# Designing a nanobody against a MazG domain

An arginine sat on one of the target's helices, a lone positive charge in a site made largely of glutamates and hydrophobic side chains. Our target was the NTP pyrophosphohydrolase MazG putative catalytic core domain-containing protein from Myxococcota, possibly just one domain of it.

Here is the target sequence: MKASVIRKLAKEHTLEELEAGAESIAENETDTLGVEGDDLGEKLTHVMLAIRIVSRMNAGEDLKDAFRAEMSAVREILENE

And here is the starting nanobody: QVQLQESGGGLVQAGGSLRLSCAASGRPEIKIEVGWFRQAPGKEREFVAAVLSYVTVTYYADSVKGRFTISRDNAKNTVFLQMNSLKPEDTAVYYCAGRIYFPLNYGEGTFDYWGKGTQVTVSS

Computed backbone of the complex, before any changes:
Amino acid sequence: MKASVIRKLAKEHTLEELEAGAESIAENETDTLGVEGDDLGEKLTHVMLAIRIVSRMNAGEDLKDAFRAEMSAVREILENE
Amino acid sequence: QVQLQESGGGLVQAGGSLRLSCAASGRPEIKIEVGWFRQAPGKEREFVAAVLSYVTVTYYADSVKGRFTISRDNAKNTVFLQMNSLKPEDTAVYYCAGRIYFPLNYGEGTFDYWGKGTQVTVSS
């Protein structure tokens, strides 16, 4: 998982585009967005986290704050394992 | 730390229905992907169903397709498994499980958080 890939996706795509891309990976094993990742699972993880960021941006947060919030939350979950 | 709690298990007659709930707590601002597994006595734990957050993608084990429906409540952090047309072979402990990563497989080793399980018993 690479934070720079997630930020780029959130910056370059709308929520609708990201949702369609996630669905294509999950249902059809097809990456329509050209997402960076070592496999389809990592690609899907990048897209799903970008969806969370864009959802915050659509609610009024700027990219920097939305990105920090989501990456901080992910880090906390992983460290509490 | 995310905590998962199942509810809704019980005893039901063959052909009947039950609805299981999986509630996530501990970190309500963090949404995780949730799936259901089950384990019958003397058998390995097996995948039942999963739903992806934010999109309408669901996946089912072949043995439950057409009978079970997984859904997510918009009230957040709760996932349901509607079980219809229950058979004695569905008797098992049902576990909800959670993960942050989305590998395109549903092996139990890909899930990081587990509930304690709820017993479902289907009598003939």

Every structure and binding outcome that follows was estimated by computer, and none was measured. Residues were numbered sequentially along each chain, without an antibody scheme. All mutations were in the binder, and each candidate was built on and compared with the best design so far, which I will call the parent.

1. The first candidate changed leucine 52 to aspartate in CDR2 and tyrosine 101 to glutamate in CDR3, and its predicted binding was impaired. Both mutations put acids in place of largely hydrophobic side chains. Neither this candidate nor the start could be placed reliably on the target, so contacts offered no explanation. The start remained the parent.

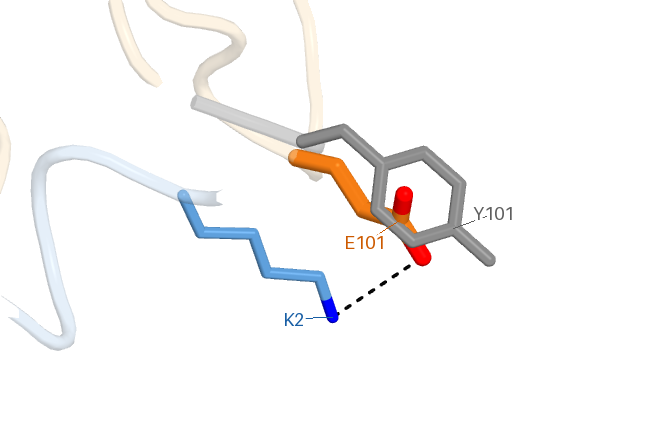
Tyrosine 101 to glutamate near target Lys2, with the old binder laid onto the new pose; old side chains are gray, new ones orange and target residues blue. Each close-up shows one of several predicted models, with close polar atoms joined by dashes; a bond that most other predictions lack is treated as absent in the text.

2. With glutamate 29 to aspartate and isoleucine 32 to phenylalanine, both in CDR1, predicted affinity increased relative to the parent. A credible complex now emerged, in which the binder's Phe32 brushed target Ile77 and Asp29 had no lasting partner. The larger hydrophobic side chain may have helped the loop settle, but the mutations came together and neither could take the credit. Both were carried forward.

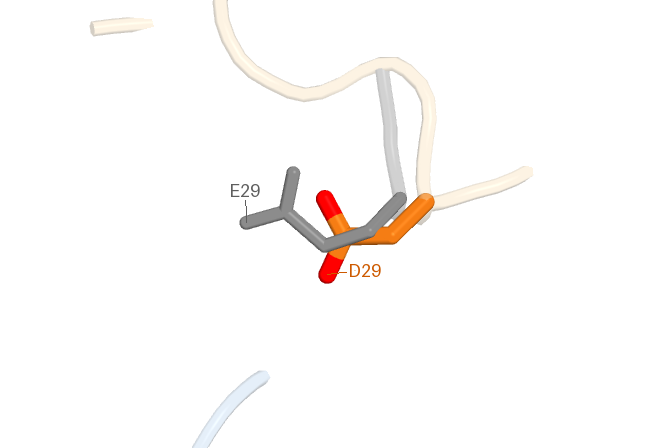
Glutamate 29 to aspartate, with no target residue near enough to draw.

3. Arginine 27 to proline, aspartate 29 to threonine and aspartate 112 to leucine yielded a binder expected to grip less firmly than the parent. Its placement became uncertain. Of the replaced residues, only Arg27 in CDR1 had held a steady contact, a salt bridge to target Glu76. Proline could not supply that charge, though any of the mutations might have contributed. The parent stayed.

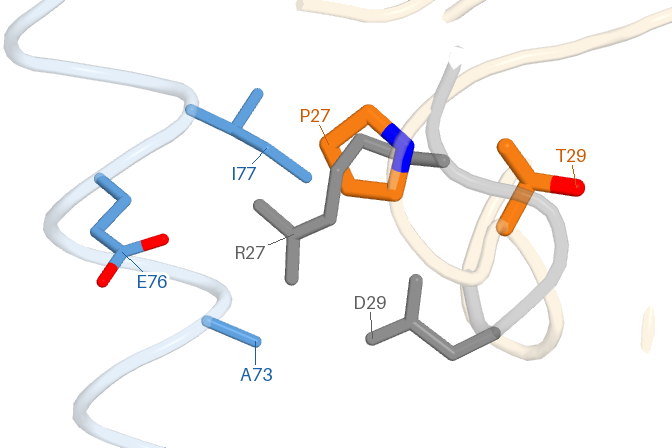
Arginine 27 to proline and aspartate 29 to threonine, laid onto the parent's pose beside target Ala73, Glu76 and Ile77.

4. Per the model, leucine 104 to glycine probably impaired recognition of the target. This CDR3 leucine had rested against target Leu40, and without it the binder had no well-defined position. Glycine removes the side chain and loosens the backbone, and either effect could have mattered. Leucine was kept.

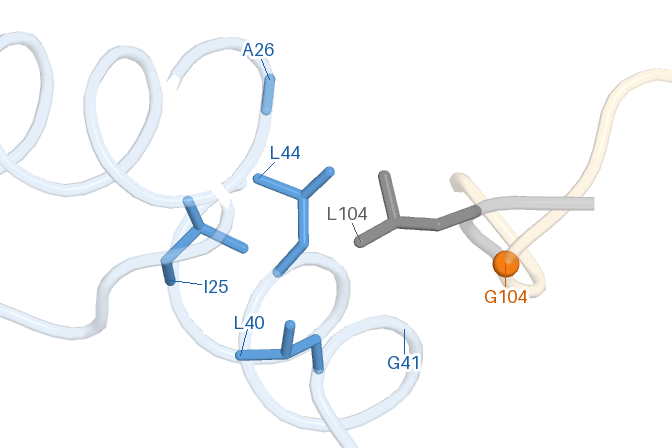
Leucine 104 to glycine, with target Ile25, Ala26, Leu40, Gly41 and Leu44.

5. With aspartate 112 changed to histidine in CDR3, the modelled interaction kept roughly the parent's strength. Aspartate had no regular partner, whereas histidine lay against target Glu81 and hydrogen-bonded to it. That glutamate ended the target chain, where a bond may be worth little against mobility and competing water. The mutation was not adopted.

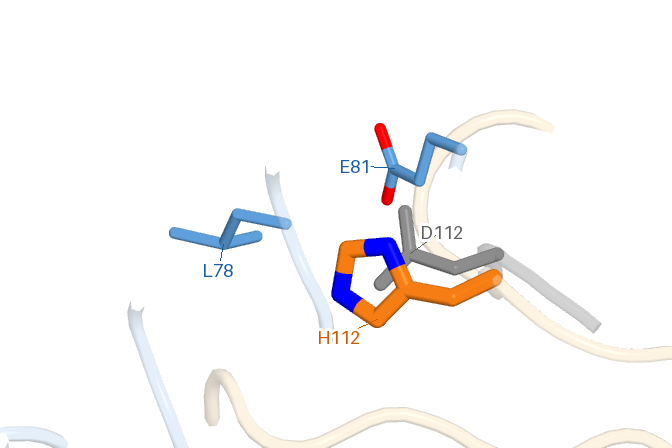
Aspartate 112 to histidine, with target Leu78 and Glu81.

6. For phenylalanine 102 to leucine in CDR3, predicted binding was greatly improved. Leucine kept the packing against target Leu44 and Met48 and the backbone hydrogen bond to Thr45, but gave up the ring's packing on Thr45. Elsewhere, binder Pro28 settled onto target Ala73, Glu76 and Ile77, while the binder's Arg27, Lys31 and Val57 let go of target Glu76, Arg52 and Glu23, respectively. The smaller side chain seemingly let the whole binder seat itself better. This became the parent.

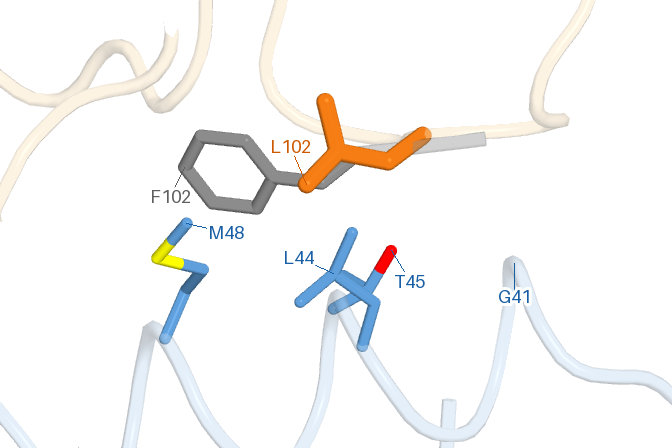
Phenylalanine 102 to leucine, with target Gly41, Leu44, Thr45 and Met48.

7. Next came isoleucine 30 to leucine and tyrosine 101 to phenylalanine; computed affinity decreased relative to the parent. In CDR1, position 30 lost target Val74 and Pro28 lost its packing. Yet Phe101 lay against target Met1, Thr45 and Leu78, where tyrosine had only grazed Thr45, and binder Arg27 and Asp29 gained salt bridges to target Glu76 and Arg52. Those additions apparently failed to repay the lost packing, and the candidate was dropped.

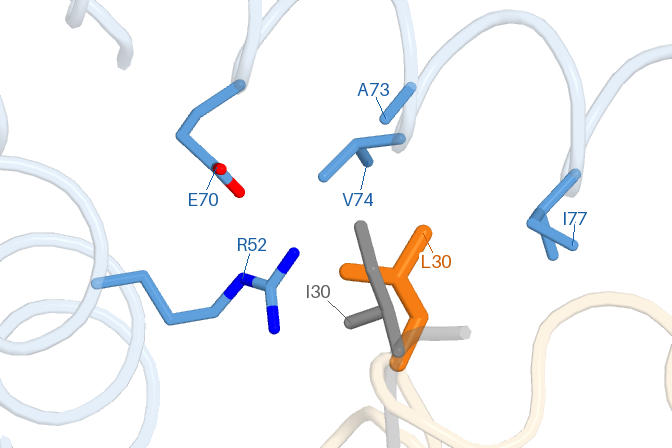
Isoleucine 30 to leucine, with target Arg52, Glu70, Ala73, Val74 and Ile77.

8. Tyrosine 101 to arginine yielded a binder predicted to hold the target less firmly. Arginine only skimmed target Thr45 and Leu78, adding little to the tyrosine's faint contact, and binder Asp29 lost its backbone hydrogen bond to target Arg52. The cost of this CDR3 mutation may therefore have fallen on CDR1. The parent stood.

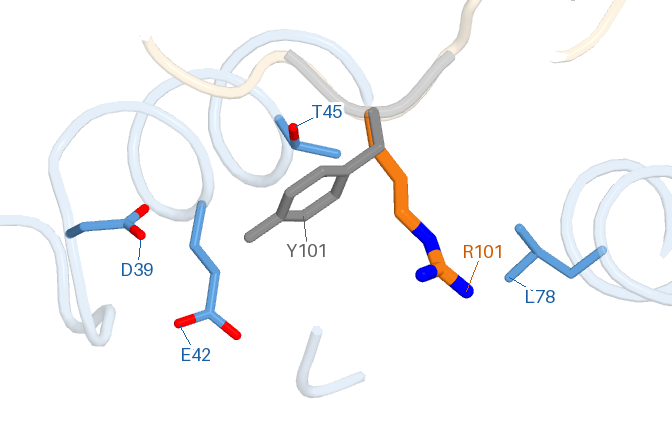
Tyrosine 101 to arginine, with target Asp39, Glu42, Thr45 and Leu78.

9. According to the model, aspartate 29 to glutamine, serine 53 to glycine and leucine 102 to glutamine probably impaired recognition severely. No dependable complex remained. A polar amide would be a poor match for target Leu44 and Met48, which Leu102 had covered. But Asp29 had also bonded to target Arg52, and Ser53 had brushed Met48, so the blame could not be divided. None was kept.

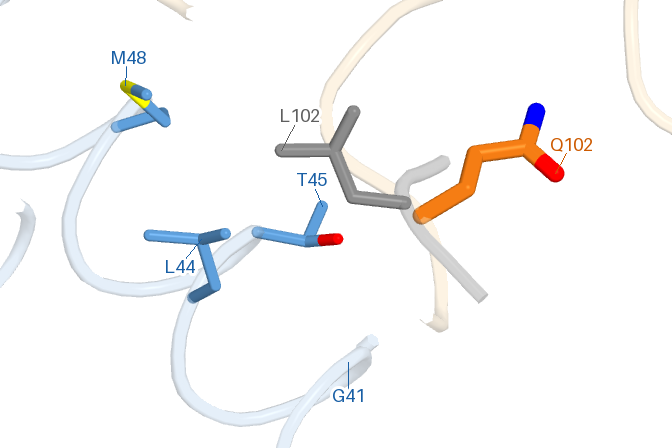
Leucine 102 to glutamine, laid onto the parent's pose beside target Gly41, Leu44, Thr45 and Met48.

10. With serine 53 changed to leucine on its own, the computed interaction lost a great deal of strength. The CDR2 serine had made only glancing contact with target Met48, yet the candidate could not be placed with confidence. Perhaps the loop needed a small or polar residue to hold its shape; the contacts did not say. Serine stayed.

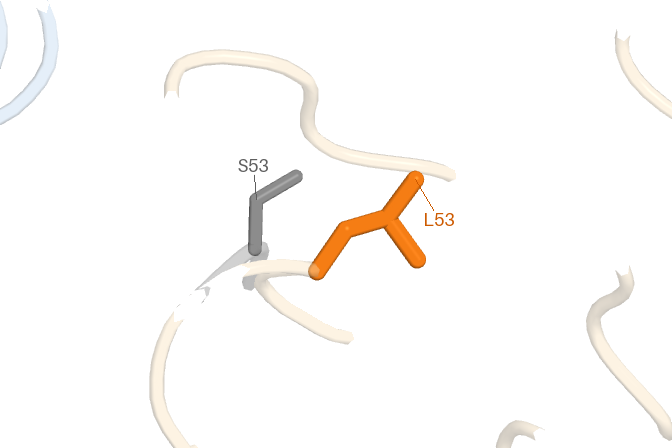
Serine 53 to leucine, laid onto the parent's pose, with no target residue near enough to draw.

11. For leucine 102 to threonine, leucine 104 to methionine and tyrosine 113 to arginine, all in CDR3, predicted binding was badly impaired. Thr102 added a hydrogen bond to target Thr45, Met104 traded target Gly41 for Ala26 while keeping Leu40, and Arg113 bonded to the target's Ile77 backbone and paired with Glu81. However, both position 102 and binder Leu52 came away from target Met48. My reading is that new polar bonds could not replace that hydrophobic cover. The candidate was set aside.

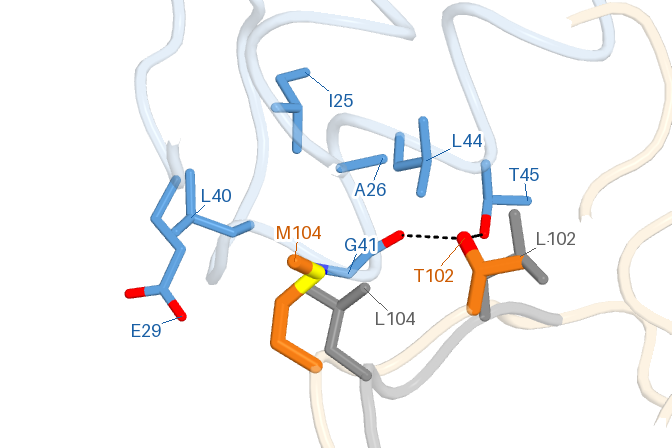
Leucine 102 to threonine and leucine 104 to methionine, with target residues including Ala26, Leu40, Leu44 and Thr45.

12. With isoleucine 30 to histidine, phenylalanine 32 to leucine and threonine 56 to valine, predicted affinity fell far below the parent's. The binder no longer had a convincing position. Its Ile30 had lain against target Arg52, Ala73, Val74 and Ile77, and its Phe32 against Met48, Leu49 and Arg52, while Thr56 had scarcely reached Glu27. Disturbed CDR1 packing seemed the likeliest cause, though no mutation was isolated. The parent was retained.

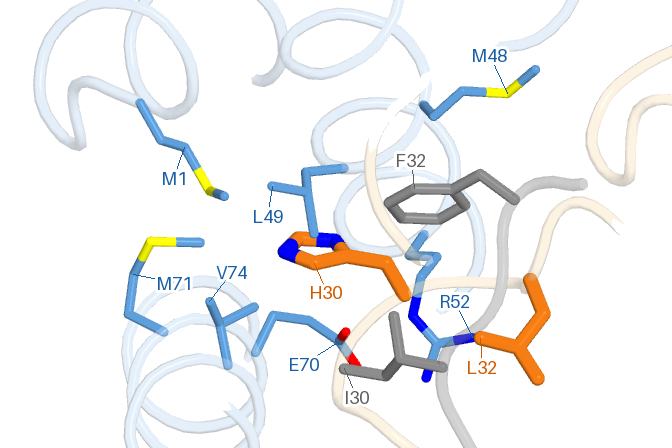
Isoleucine 30 to histidine and phenylalanine 32 to leucine, laid onto the parent's pose near target Met48, Leu49, Arg52, Glu70 and Val74.

13. Isoleucine 30 to leucine, this time alone, yielded a binder expected to grip far less firmly. Leucine kept target Ala73 and Ile77 but lost Arg52 and Val74, and binder Pro28 again lifted off. Binder Arg27 and Val57 regained target Glu76 and Glu23 without rescuing it. Since these side chains are isomers, shape was probably at issue. The milder loss in candidate 7 suggested that Phe101 had cushioned it there. Isoleucine stayed.

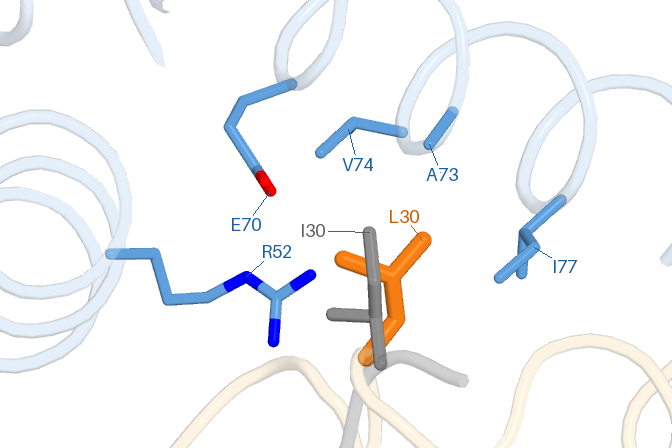
Isoleucine 30 to leucine alone, with target Arg52, Glu70, Ala73, Val74 and Ile77.

14. Per the model, proline 28 to alanine and glycine 107 to serine probably did serious harm to recognition. Alanine kept none of the proline's packing on target Ala73, Glu76 and Ile77, and position 107 in CDR3 had no steady contact either way. Losing the rigid ring was a plausible cause, although the glycine might have mattered to its own loop's shape. Neither mutation went forward.

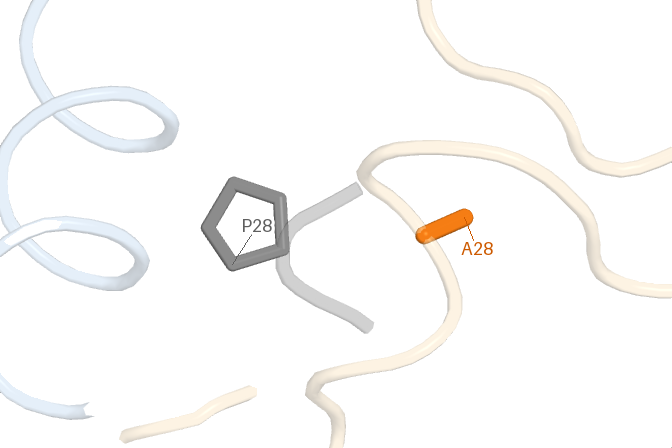
Proline 28 to alanine, with the old binder laid onto the new pose and no target residue near enough to draw.

15. With aspartate 29 to asparagine and aspartate 112 to valine, the modelled interaction lost much of the parent's strength. The binder's placement became unreliable. Asp112 had sat close to the like charge of target Glu81, so neutralizing it might have been expected to help. Asp29 had made a backbone hydrogen bond to target Arg52, and its charge may have favored that approach, but the effects could not be separated. Both aspartates stayed.

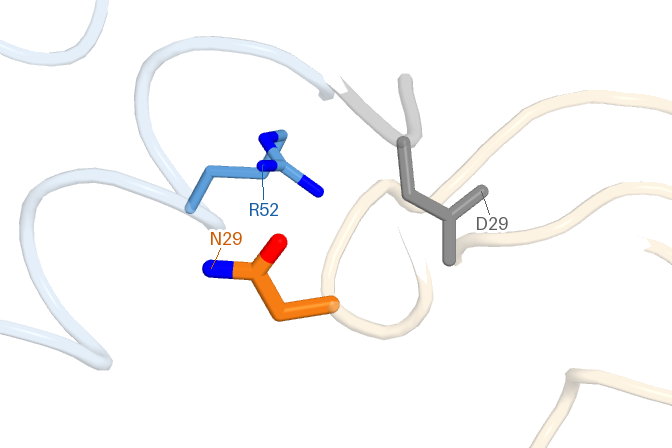
Aspartate 29 to asparagine, laid onto the parent's pose beside target Arg52.

16. For proline 103 to serine, predicted binding was improved. Both residues only grazed target Gly41, but neighboring binder Leu104 now reached target Glu29, and binder Val57 met target Glu23. Releasing the proline's backbone constraint may have let CDR3 lie more comfortably on the surface. This candidate became the parent.

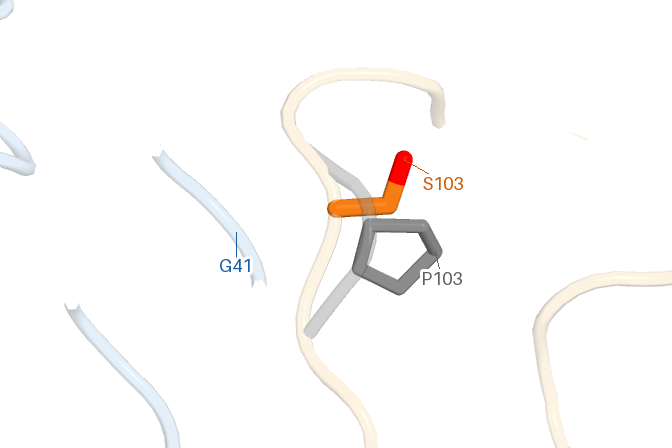
Proline 103 to serine, with target Gly41.

17. Then came leucine 104 to methionine and asparagine 105 to lysine; computed affinity increased relative to the parent. Methionine stayed on target Leu40 and lost Glu29, while position 105 had no lasting partner before or after, so the contacts did not explain the gain. A positive charge near an acidic surface was one possibility. Both mutations were carried forward.

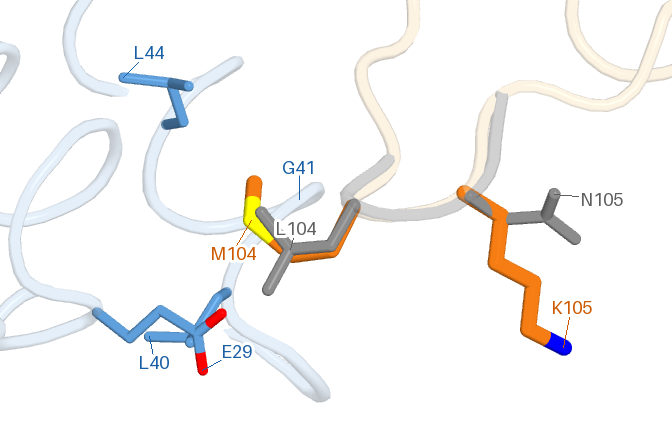
Leucine 104 to methionine and asparagine 105 to lysine, with target Glu29, Leu40, Gly41 and Leu44.

18. Tyrosine 59 to lysine in CDR2 yielded a binder predicted to grip about as firmly as the parent. Each residue hydrogen-bonded to the backbone of target Ala26, which suggested that a donor with enough reach sufficed, with or without a ring. The parent kept its tyrosine.

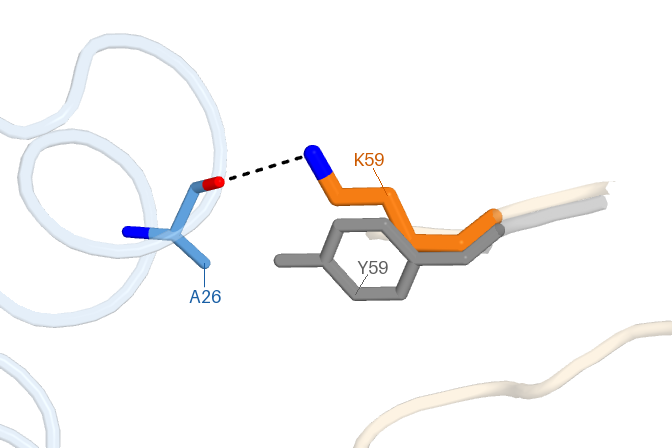
Tyrosine 59 to lysine, with target Ala26.

19. According to the model, isoleucine 30 to tyrosine, lysine 31 to isoleucine and tyrosine 101 to arginine probably enhanced recognition. Tyr30 kept target Arg52, Ala73 and Ile77, extended to Leu49, Glu70 and Val74, and hydrogen-bonded to Arg52 and Glu70. Position 31 still had no steady partner. Arg101 exchanged the tyrosine's contacts with target Met1 and Glu42 for a salt bridge to Glu81. Binder Pro28 lost its packing, while Arg27 and Ile100 gained target Ile77 and Leu78, respectively. Tyr30 looked the likeliest contributor, since Arg101 alone had hurt an earlier parent, but it was never isolated. All three were kept.

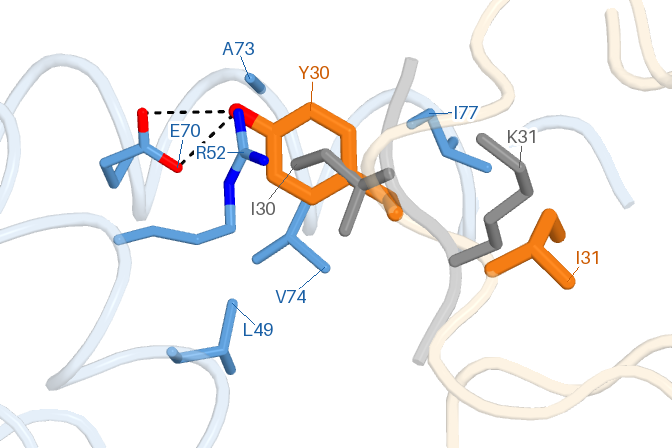
Isoleucine 30 to tyrosine and lysine 31 to isoleucine, with target Leu49, Arg52, Glu70, Ala73, Val74 and Ile77.

Candidate 19 was the best design overall, with a confidently modelled interface and predicted binding far better than the start's.

Here is its sequence: QVQLQESGGGLVQAGGSLRLSCAASGRPDYIFEVGWFRQAPGKEREFVAAVLSYVTVTYYADSVKGRFTISRDNAKNTVFLQMNSLKPEDTAVYYCAGRIRLSMKYGEGTFDYWGKGTQVTVSS

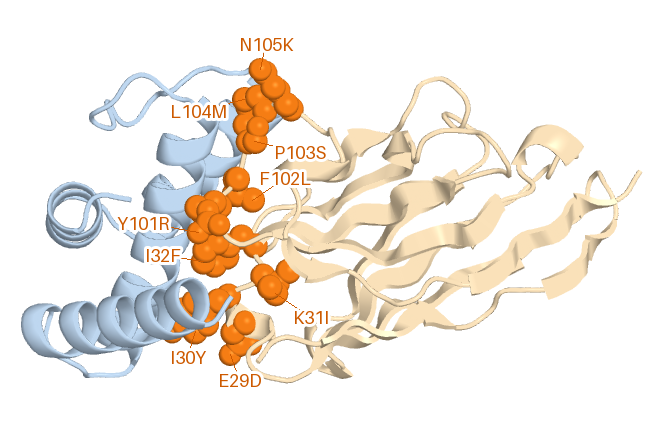
The whole final complex, with the target pale blue, the binder pale orange and side chains that differ from the start as orange spheres.

So what did this target want? The predictions favored hydrophobic cover for its Leu40, Leu44 and Met48. On the binder, that meant leucine at 102, which far outperformed phenylalanine, supported by Leu52 and Tyr54, with leucine or methionine at 104 and serine in preference to proline at 103.

Around the target's Arg52 and the helix running from Glu70 to Ile77, they favored a CDR1 with aspartate at 29, phenylalanine at 32 and a well-fitted side chain at 30. Isoleucine served there, and the best design had tyrosine, offering both a broad ring and a hydroxyl. At the edges, binder Arg27 and Arg101 paired with target Glu76 and Glu81, and position 59 accepted either hydrogen-bond donor tried.

The predictions argued against leucine at binder positions 30 or 53 and glycine at 104. Less directly, since these came with other mutations, they disfavored polar residues at 102 and loss of the acid at 29. Above all, extra salt bridges and hydrogen bonds did not rescue candidates that gave up packing at the center of the interface.